Substitutions in a nanobody against an Oceanospirillales toxin

The surface covered on the target, a toxin from an Oceanospirillales bacterium, comprised a loop and strand near the N-terminus and two helical stretches, with a mix of hydrophobic and charged side chains. Every structure and every gain, loss or tie described here was computed rather than measured.

Target sequence, possibly one domain of the toxin: MPSFKPIRIADPATRDLQAIAEYTASEWGVKQKESYLNLIKQSFKSLSRSGNIGKKRDEIASELYSYSVKKHVVFFRETKKEFLIIRVLHTRMDMEKQF

Starting nanobody (VHH): QVQLVESGGGLVQAGGSLRLSCAVSGRPLESFSMGWFRQAPGKEREFVAGISSDGSRTYVADSAKGRFTISRDNAKNSVYLQMDSLKPEDTALYYCAASEIVISSKKLRDFPMDYWGQGTQVTVSS

The predicted pose of the binder on its target:
Amino acid sequence: MPSFKPIRIADPATRDLQAIAEYTASEWGVKQKESYLNLIKQSFKSLSRSGNIGKKRDEIASELYSYSVKKHVVFFRETKKEFLIIRVLHTRMDMEKQF
Amino acid sequence: QVQLVESGGGLVQAGGSLRLSCAVSGRPLESFSMGWFRQAPGKEREFVAGISSDGSRTYVADSAKGRFTISRDNAKNSVYLQMDSLKPEDTALYYCAASEIVISSKKLRDFPMDYWGQGTQVTVSS
């Protein structure tokens, strides 16, 4: 039986993703929203499967990792039970102020 | 390789009932949160119902609330949509979909699902 550690999206990341979806649809339409969200989804899957390909961000918080996807940075942690998406922030944000 | 195959569609009179099935192969059903979506001609695909990977939570769209019930049977590796009190506006192509990402909020229903079935047609005559 193949085993995947579940990918969970923390509440703040849920709000980040909803904002990205609304903005992208408003600016470029539904097809672009779907394409961009799929790109972000594929990054979550790659991170969970490839193990530790993100950048360690101890200057922000312990055990925090990041990975860039186009104009956004995915922040995540991995525990024994889950792969947790913590935030999805625009590259132009001051990352330390967002935590 | 994960595959989803819907069945159980057909023609039914308004007020009637229909049960859709979605057989999942390639991985255990417990690996996925599952959802049913539908698309009527000329309309965008819309969420109908979803069920969490452990079955503890179900979600039903307002248009189907009280009439449709989603369930899962892990032993048969299948998900079902029981549709009661059918209306002509329920006529659509119904899709089963699976996500490796735990879906714990309706707010993420815009987030793309990982796998899709081919769809099964439901036609409700007046």
């Amino acid at each position: 039986m193949p085993s995947f550690k579940p990918i969970r999206i923390a509440d703040p990341a849920t709000r980040d993703l909803q904002a990205i979806a609304e903005y992208t649809a408003s600016e470029w339409g539904v097809k672009q929203k779907e394409s961009y969200l799929n790109l972000i989804k594929q990054s979550f899957k790659s991170l969970s499967r490839s193990g530790n390909i993100g950048k360690k961000r101890d200057e922000i918080a312990s055990e925090l990792y990041s990975y860039s996807v186009k104009k956004h940075v995915v922040f995540f942690r991995e525990t024994k039970k889950e792969f947790l998406i913590i935030r999805v922030l625009h590259t132009r944000m001051d990352m330390e102020k967002q935590f | 390789q994960v595959q989803l195959v819907e069945s159980g569609g057909g023609l039914v009179q308004a007020g009637g009932s229909l049960r859709l099935s979605c057989a999942v192969s390639g991985r255990p059903l417990e690996s996925f949160s599952m959802g049913w979506f539908r698309q009527a001609p000329g309309k965008e695909r819309e969420f109908v119902a979803g069920i969490s990977s452990d079955g503890s939570r179900t979600y039903v769209a307002d248009s189907a609330k009280g009439r449709f019930t989603i369930s899962r049977d892990n032993a048969k590796n299948s998900v079902y949509l029981q549709m009661d009190s059918l209306k002509p506006e329920d006529t659509a192509l119904y899709y089963c979909a699976a996500s490796e990402i735990v879906i714990s909020s309706k707010k993420l229903r815009d987030f793309p699902m990982d796998y899709w079935g081919q769809g099964t047609q439901v036609t409700v005559s007046s």

Numbering is sequential along each chain and follows no antibody scheme. On the target, F4 and P6 lay in the loop, I7 to I9 in the strand, and the surface residues from D11 to A21 and from L37 to K45 in helices. All substitutions were in the binder's CDR1 and CDR3 loops, and each step was made on the current lead, the best design up to that point.

Step 1. I101Q replaced a branched hydrocarbon in CDR3 with a polar amide. The isoleucine had no assignable contacts, because the starting design could not be placed reliably on the target. Following I101Q, the complex was predicted to be less stable. Its placement was also uncertain, so contacts could not explain the loss.

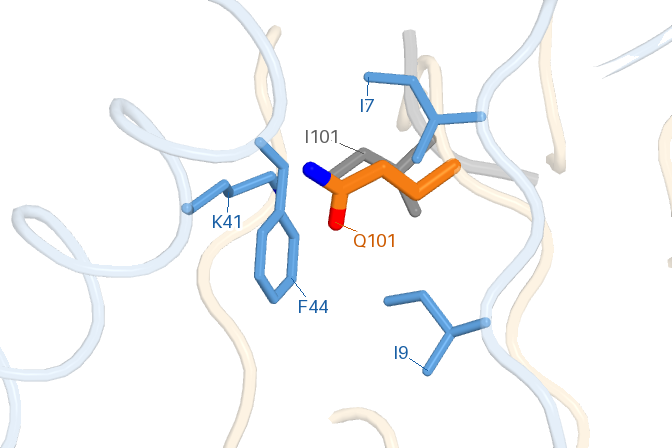
I101Q, with the old side chain in gray, the new one in orange and target I7, I9, K41 and F44 in blue. Here and below, any dashes link polar atoms that lie close in one sampled model; the discussion ignores those that don't recur across predictions.

Step 2. R27P/D114N/Y115R put a proline in CDR1 and made the end of CDR3 more positive, at positions with no known partners. The variant seemed, by prediction, to bind less strongly than the current lead. No dependable binding geometry emerged.

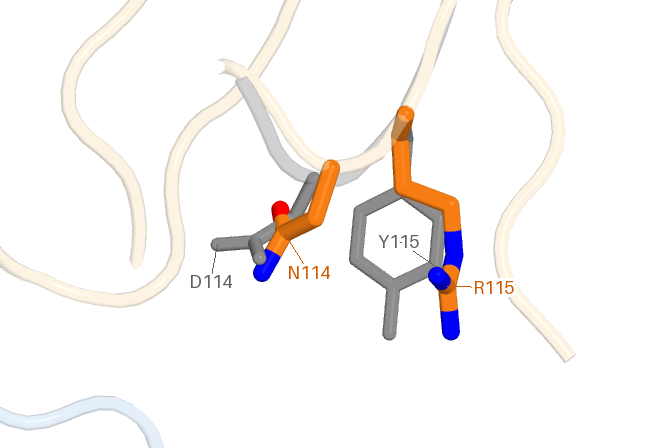
D114N/Y115R, with the old binder laid onto the new pose and no target residue near enough to draw.

Step 3. K107T/L108M/D114N removed two charges from CDR3 and exchanged a leucine for a flexible methionine, again with the original contacts unknown. Predicted affinity, set against the current lead, came out behind. The binder's position stayed unresolved.

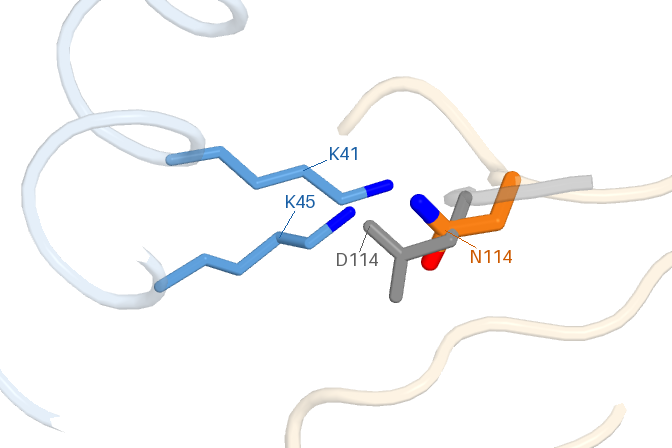
D114N with target K41 and K45.

Step 4. F111Y added a hydroxyl to a CDR3 ring whose neighbours on the target were undefined. The modelled complex was less stable afterwards, and its structure was too uncertain to show why.

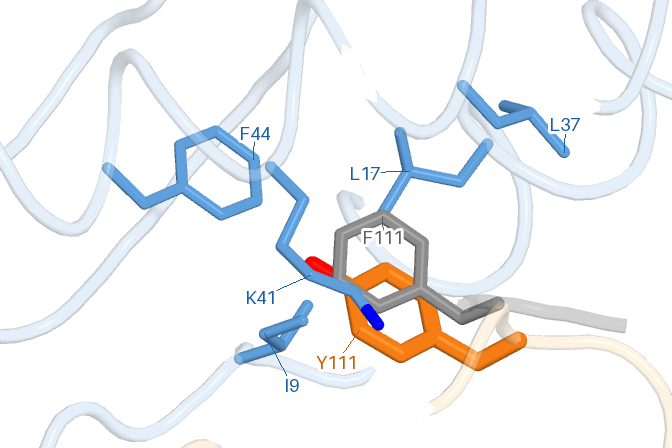
F111Y with target I9, L17, L37, K41 and F44.

Step 5. E100T/P112V/D114Y replaced two acids and a proline in CDR3, none with an established partner. It appeared from the computation that this variant bound more weakly than the current lead. It too lacked a trustworthy orientation.

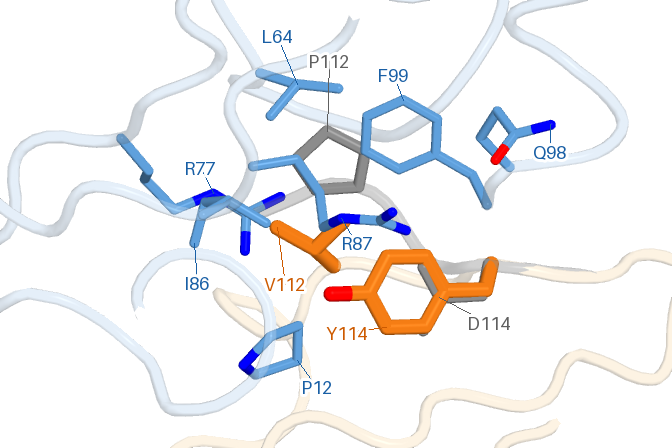
P112V/D114Y, with the old binder laid onto the new pose, near target residues including P12, L64, R77 and F99.

Step 6. E30M/V102R/D114R removed an acid from CDR1 and brought two arginines into CDR3, where the old contacts were likewise unknown. Computed affinity fell short of the current lead's, with no reliable structure to interpret. The starting design therefore remained the current lead.

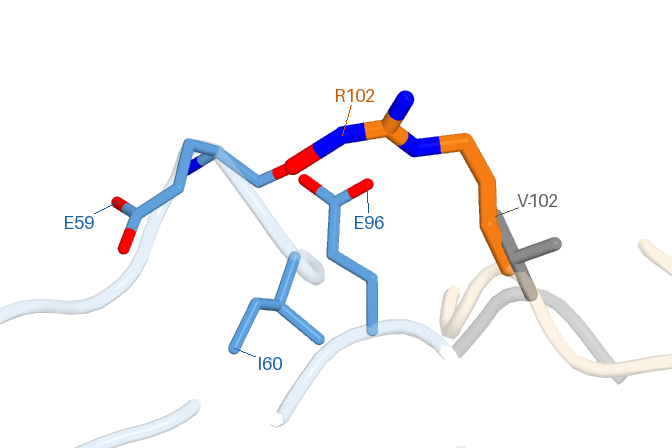
V102R, with the old binder laid onto the new pose, near target E59, I60 and E96.

Step 7. K107L exchanged a CDR3 lysine of undefined contacts for an uncharged, hydrophobic leucine. Following K107L, the predicted complex was more stable, and the variant became the current lead. The binder now had a well-defined position, with L107 against target I9, T14 and L17. Leucine probably suited this largely nonpolar patch between strand and helix, where burying a lysine's charge would be costly.

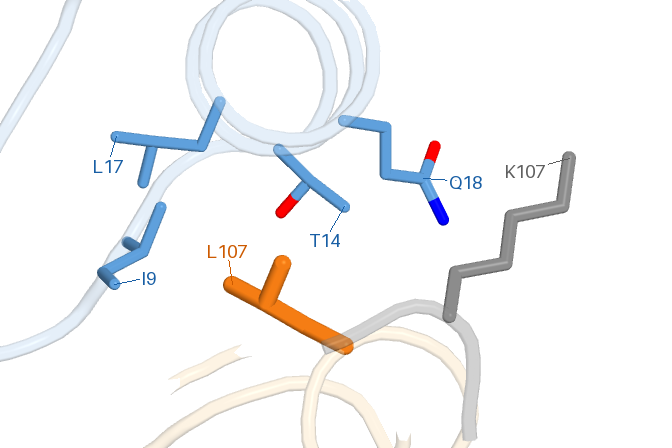
K107L with target I9, T14, L17 and Q18.

Step 8. F111Y was tried on the new lead, in which the phenylalanine rested against target L17, K41 and F44. The variant was predicted to bind far less strongly than the current lead. The defined pose disappeared, perhaps because the hydroxyl had neither room nor a hydrogen-bond partner among those side chains.

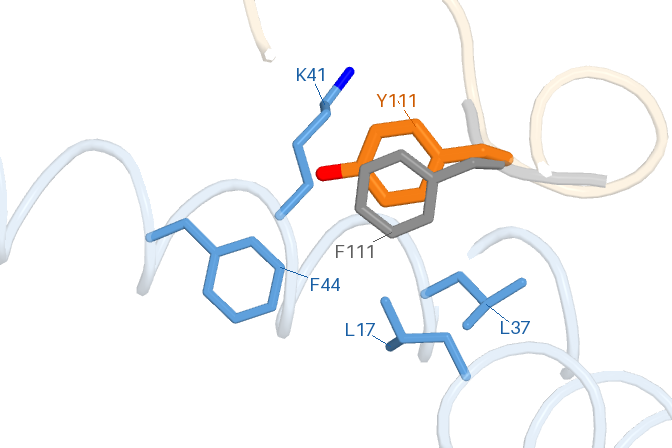
F111Y with target L17, L37, K41 and F44.

Step 9. P112K put a long, positive side chain in place of the CDR3 proline that touched target L37 and N38. Predicted affinity came out far behind the current lead's. The binder could no longer be placed with confidence. Repulsion from target K41, or the cost of stripping water from a charge, may have been responsible.

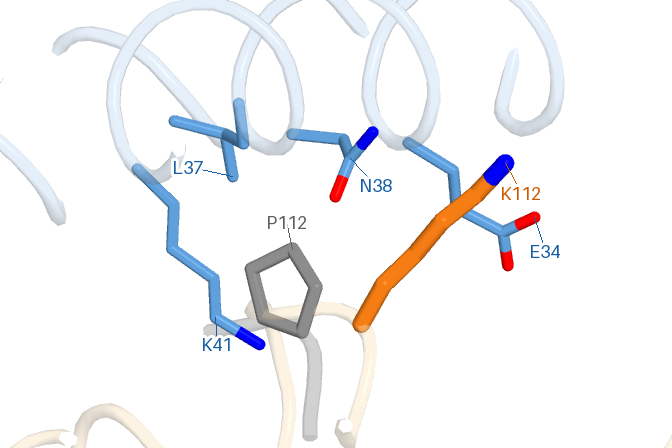
P112K with target E34, L37, N38 and K41.

Step 10. S104R/L107F/P112A altered three CDR3 residues: the serine had grazed target T14, the leucine had met I9, T14 and L17, and the proline had met L37 and N38. With these substitutions the modelled complex was less stable. Binder R104 sat near the like charge of target R8, binder F107 only brushed target Q18, and A112 made no lasting contact. Binder F111 gained contact with target L37 and a backbone hydrogen bond to K41, but binder E100 lost its salt bridge to target K45. Repulsion and lost contacts plausibly outweighed the gains, though no single substitution could be blamed.

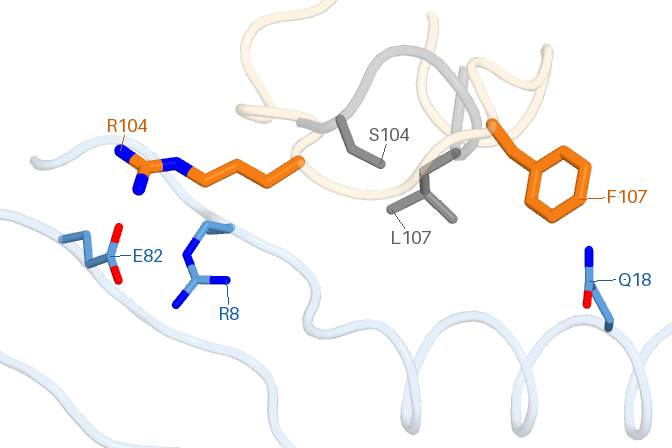
S104R/L107F, with the old binder laid onto the new pose, near target R8, Q18 and E82.

Step 11. R27I/I101W/L107W changed a CDR1 arginine that skimmed target F4 and put two tryptophans in CDR3. There the isoleucine had nestled among target I7, I9, K41 and F44, and the leucine against I9, T14 and L17. The variant seemed in the model to bind far more weakly than the current lead. No credible pose remained, possibly because the bulky rings overfilled sites that had held smaller side chains.

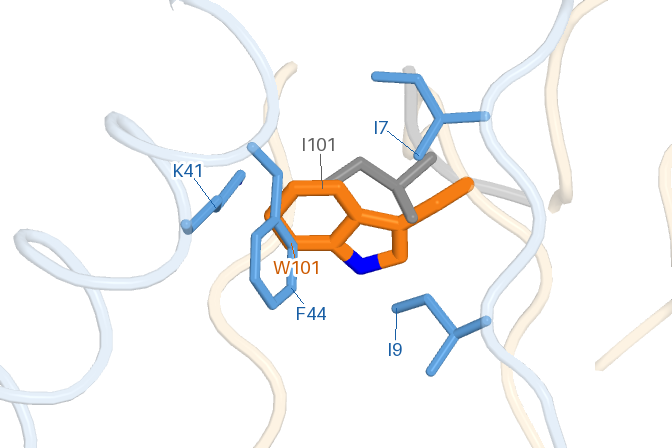
I101W with target I7, I9, K41 and F44.

Step 12. L107F/P112L enlarged the leucine lying on target I9, T14 and L17 and replaced the proline beside target L37 and N38. Predicted affinity came out ahead, making this the current lead. The binder shifted, bringing its F107 onto target D11 and T14 and its L112 onto target I9. Binder R109 gained a hydrogen bond to target Q18, binder F111 traded target K41 and F44 for A21 and L37, and binder I103 lost contact with target I9. Replacing the rigid proline may have let the loop settle differently, but this step alone could not separate the two substitutions.

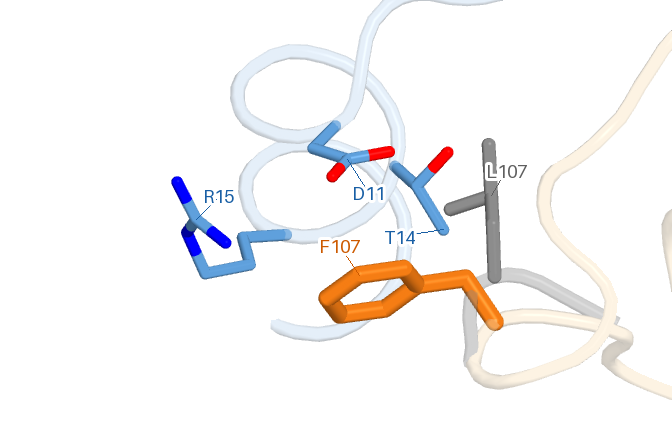
L107F, with the old binder laid onto the new pose, near target D11, T14 and R15.

Step 13. F111A cut the ring that lay against target L17, A21 and L37 back to a methyl group. Following F111A, the complex was computed to be far less stable. Its geometry became uncertain, suggesting that the ring anchored CDR3 across the helices in a way alanine was too small to match.

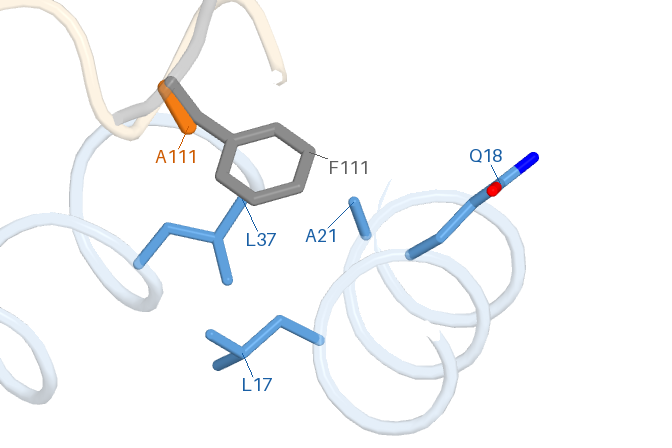
F111A with target L17, Q18, A21 and L37.

Step 14. S31R placed an arginine at a CDR1 serine that had no consistent contact with the target. The variant was expected to bind about as strongly as the current lead and was not kept. The arginine found no regular partner either, which probably explained the tie.

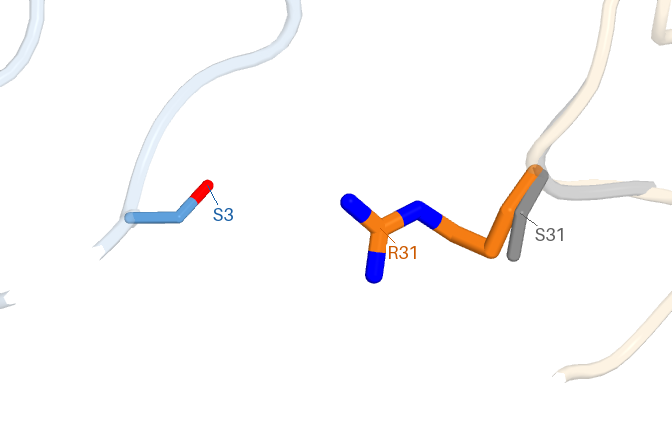
S31R with target S3.

Step 15. E100G/S104L/D114N changed a CDR3 serine that lightly touched target D11 and removed two acids. Binder E100 had formed a salt bridge with target K45, and binder D114 with target K41 and K45. Set against the current lead, predicted affinity fell far behind, and the binder had no clear placement. Losing the charge pairing was a likely cause, although the flexible glycine or the added leucine could have contributed.

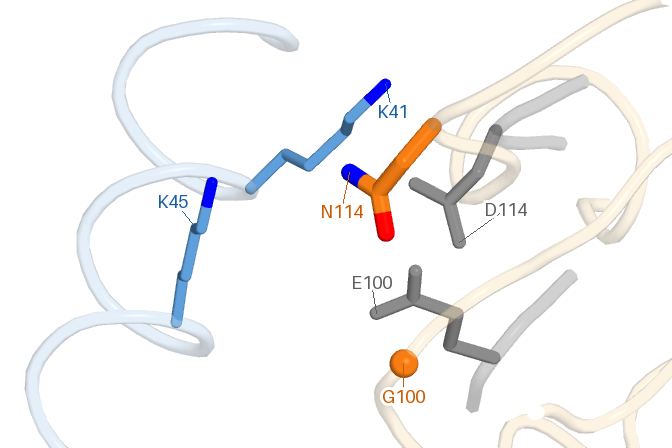
E100G/D114N with target K41 and K45.

Step 16. F107L returned leucine to the position where phenylalanine lay on target D11 and T14. The resulting complex was predicted to be far more stable, and the variant became the current lead. L107 touched the same target residues, while binder I103 regained target I9, so the smaller side chain may have let the loop sit closer to the strand. This design differed from the step 7 lead only by P112L, which showed that the predictions also favored leucine over proline there.

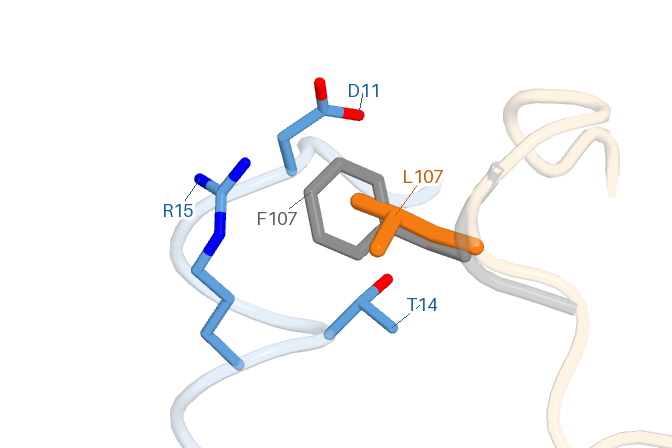
F107L with target D11, T14 and R15.

Step 17. L112E put an acid in place of the CDR3 leucine touching target I9. It seemed from the prediction that the variant bound far less strongly than the current lead. The pose was no longer dependable, presumably because a carboxylate fitted poorly against a hydrophobic isoleucine.

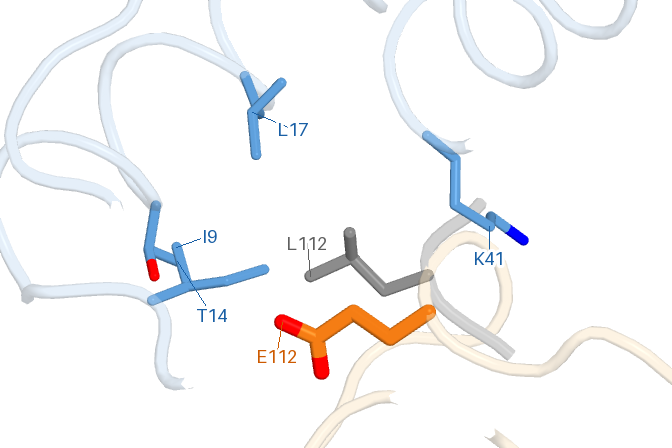
L112E with target I9, T14, L17 and K41.

Step 18. I101Y/L112D introduced a tyrosine where isoleucine met target I7, I9 and K41, and a shorter acid where leucine met target I9. Computed affinity trailed the current lead's by a wide margin, with no reliable geometry. Charge at binder position 112 was again a suspect, but crowding by the tyrosine could not be excluded.

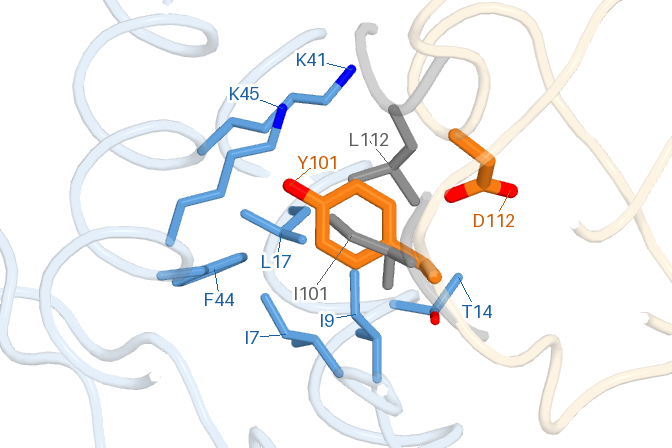
I101Y/L112D with target residues including I7, I9, L17, K41 and F44.

Step 19. S31R/V102W/I103V combined a change at the unengaged CDR1 serine with two in CDR3. Binder V102 had touched target R8 and formed backbone-to-backbone hydrogen bonds with I7 and I9, while binder I103 had leaned on target I9. Following these substitutions, the modelled complex was more stable, and the variant became the current lead. W102 kept the valine's interactions and also reached target F4 and P6. Binder R31 now lay against target F4, and binder V103 still touched target I9, although L112 no longer did. Broader coverage of the target's loop probably helped. S31R had been neutral alone, but the credit within this combination could not be divided.

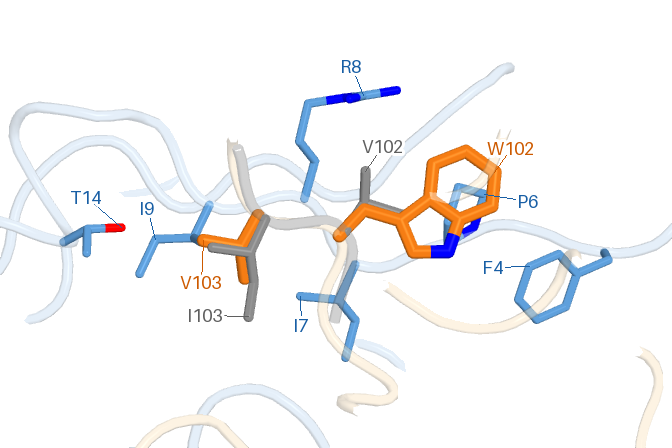
V102W/I103V with target F4, P6, I7, R8, I9 and T14.

The best design overall was that of step 19, which carried S31R/V102W/I103V/K107L/P112L and was predicted to bind far better than the start, through a confidently modelled interface.

Final sequence: QVQLVESGGGLVQAGGSLRLSCAVSGRPLERFSMGWFRQAPGKEREFVAGISSDGSRTYVADSAKGRFTISRDNAKNSVYLQMDSLKPEDTALYYCAASEIWVSSKLLRDFLMDYWGQGTQVTVSS

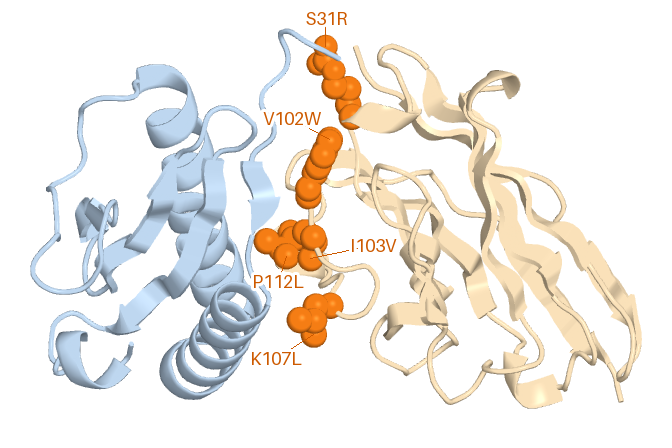
The whole final complex, with the target in pale blue, the binder in pale orange and the side chains that differ from the start as orange spheres.

Against this target, the predictions favored an interface carried mainly by a hydrophobic CDR3. Along the target's strand, that meant aliphatic side chains at binder positions 101 and 103 and backbone pairing at 102, where tryptophan, together with binder R31, also covered the adjacent loop. On the helices, it meant leucine at binder position 107 against target D11 and T14, and phenylalanine at 111 against target L17, Q18, A21 and L37. Leucine was favored at binder position 112, although its direct contact did not persist. Around this core, binder acids E100 and D114 paired with the target's lysines, binder R109 hydrogen-bonded to target Q18, and binder M113 made a backbone hydrogen bond to target K41.

The predictions disfavored lysine or phenylalanine at binder position 107, tyrosine or alanine at 111, and either charge at 112. Glutamine at 101 also fared worse, though only in the poorly placed starting design. Evidence from combined substitutions alone argued against large aromatics at 101, arginine at 104 near target R8, and removal of the acids facing target K41 and K45.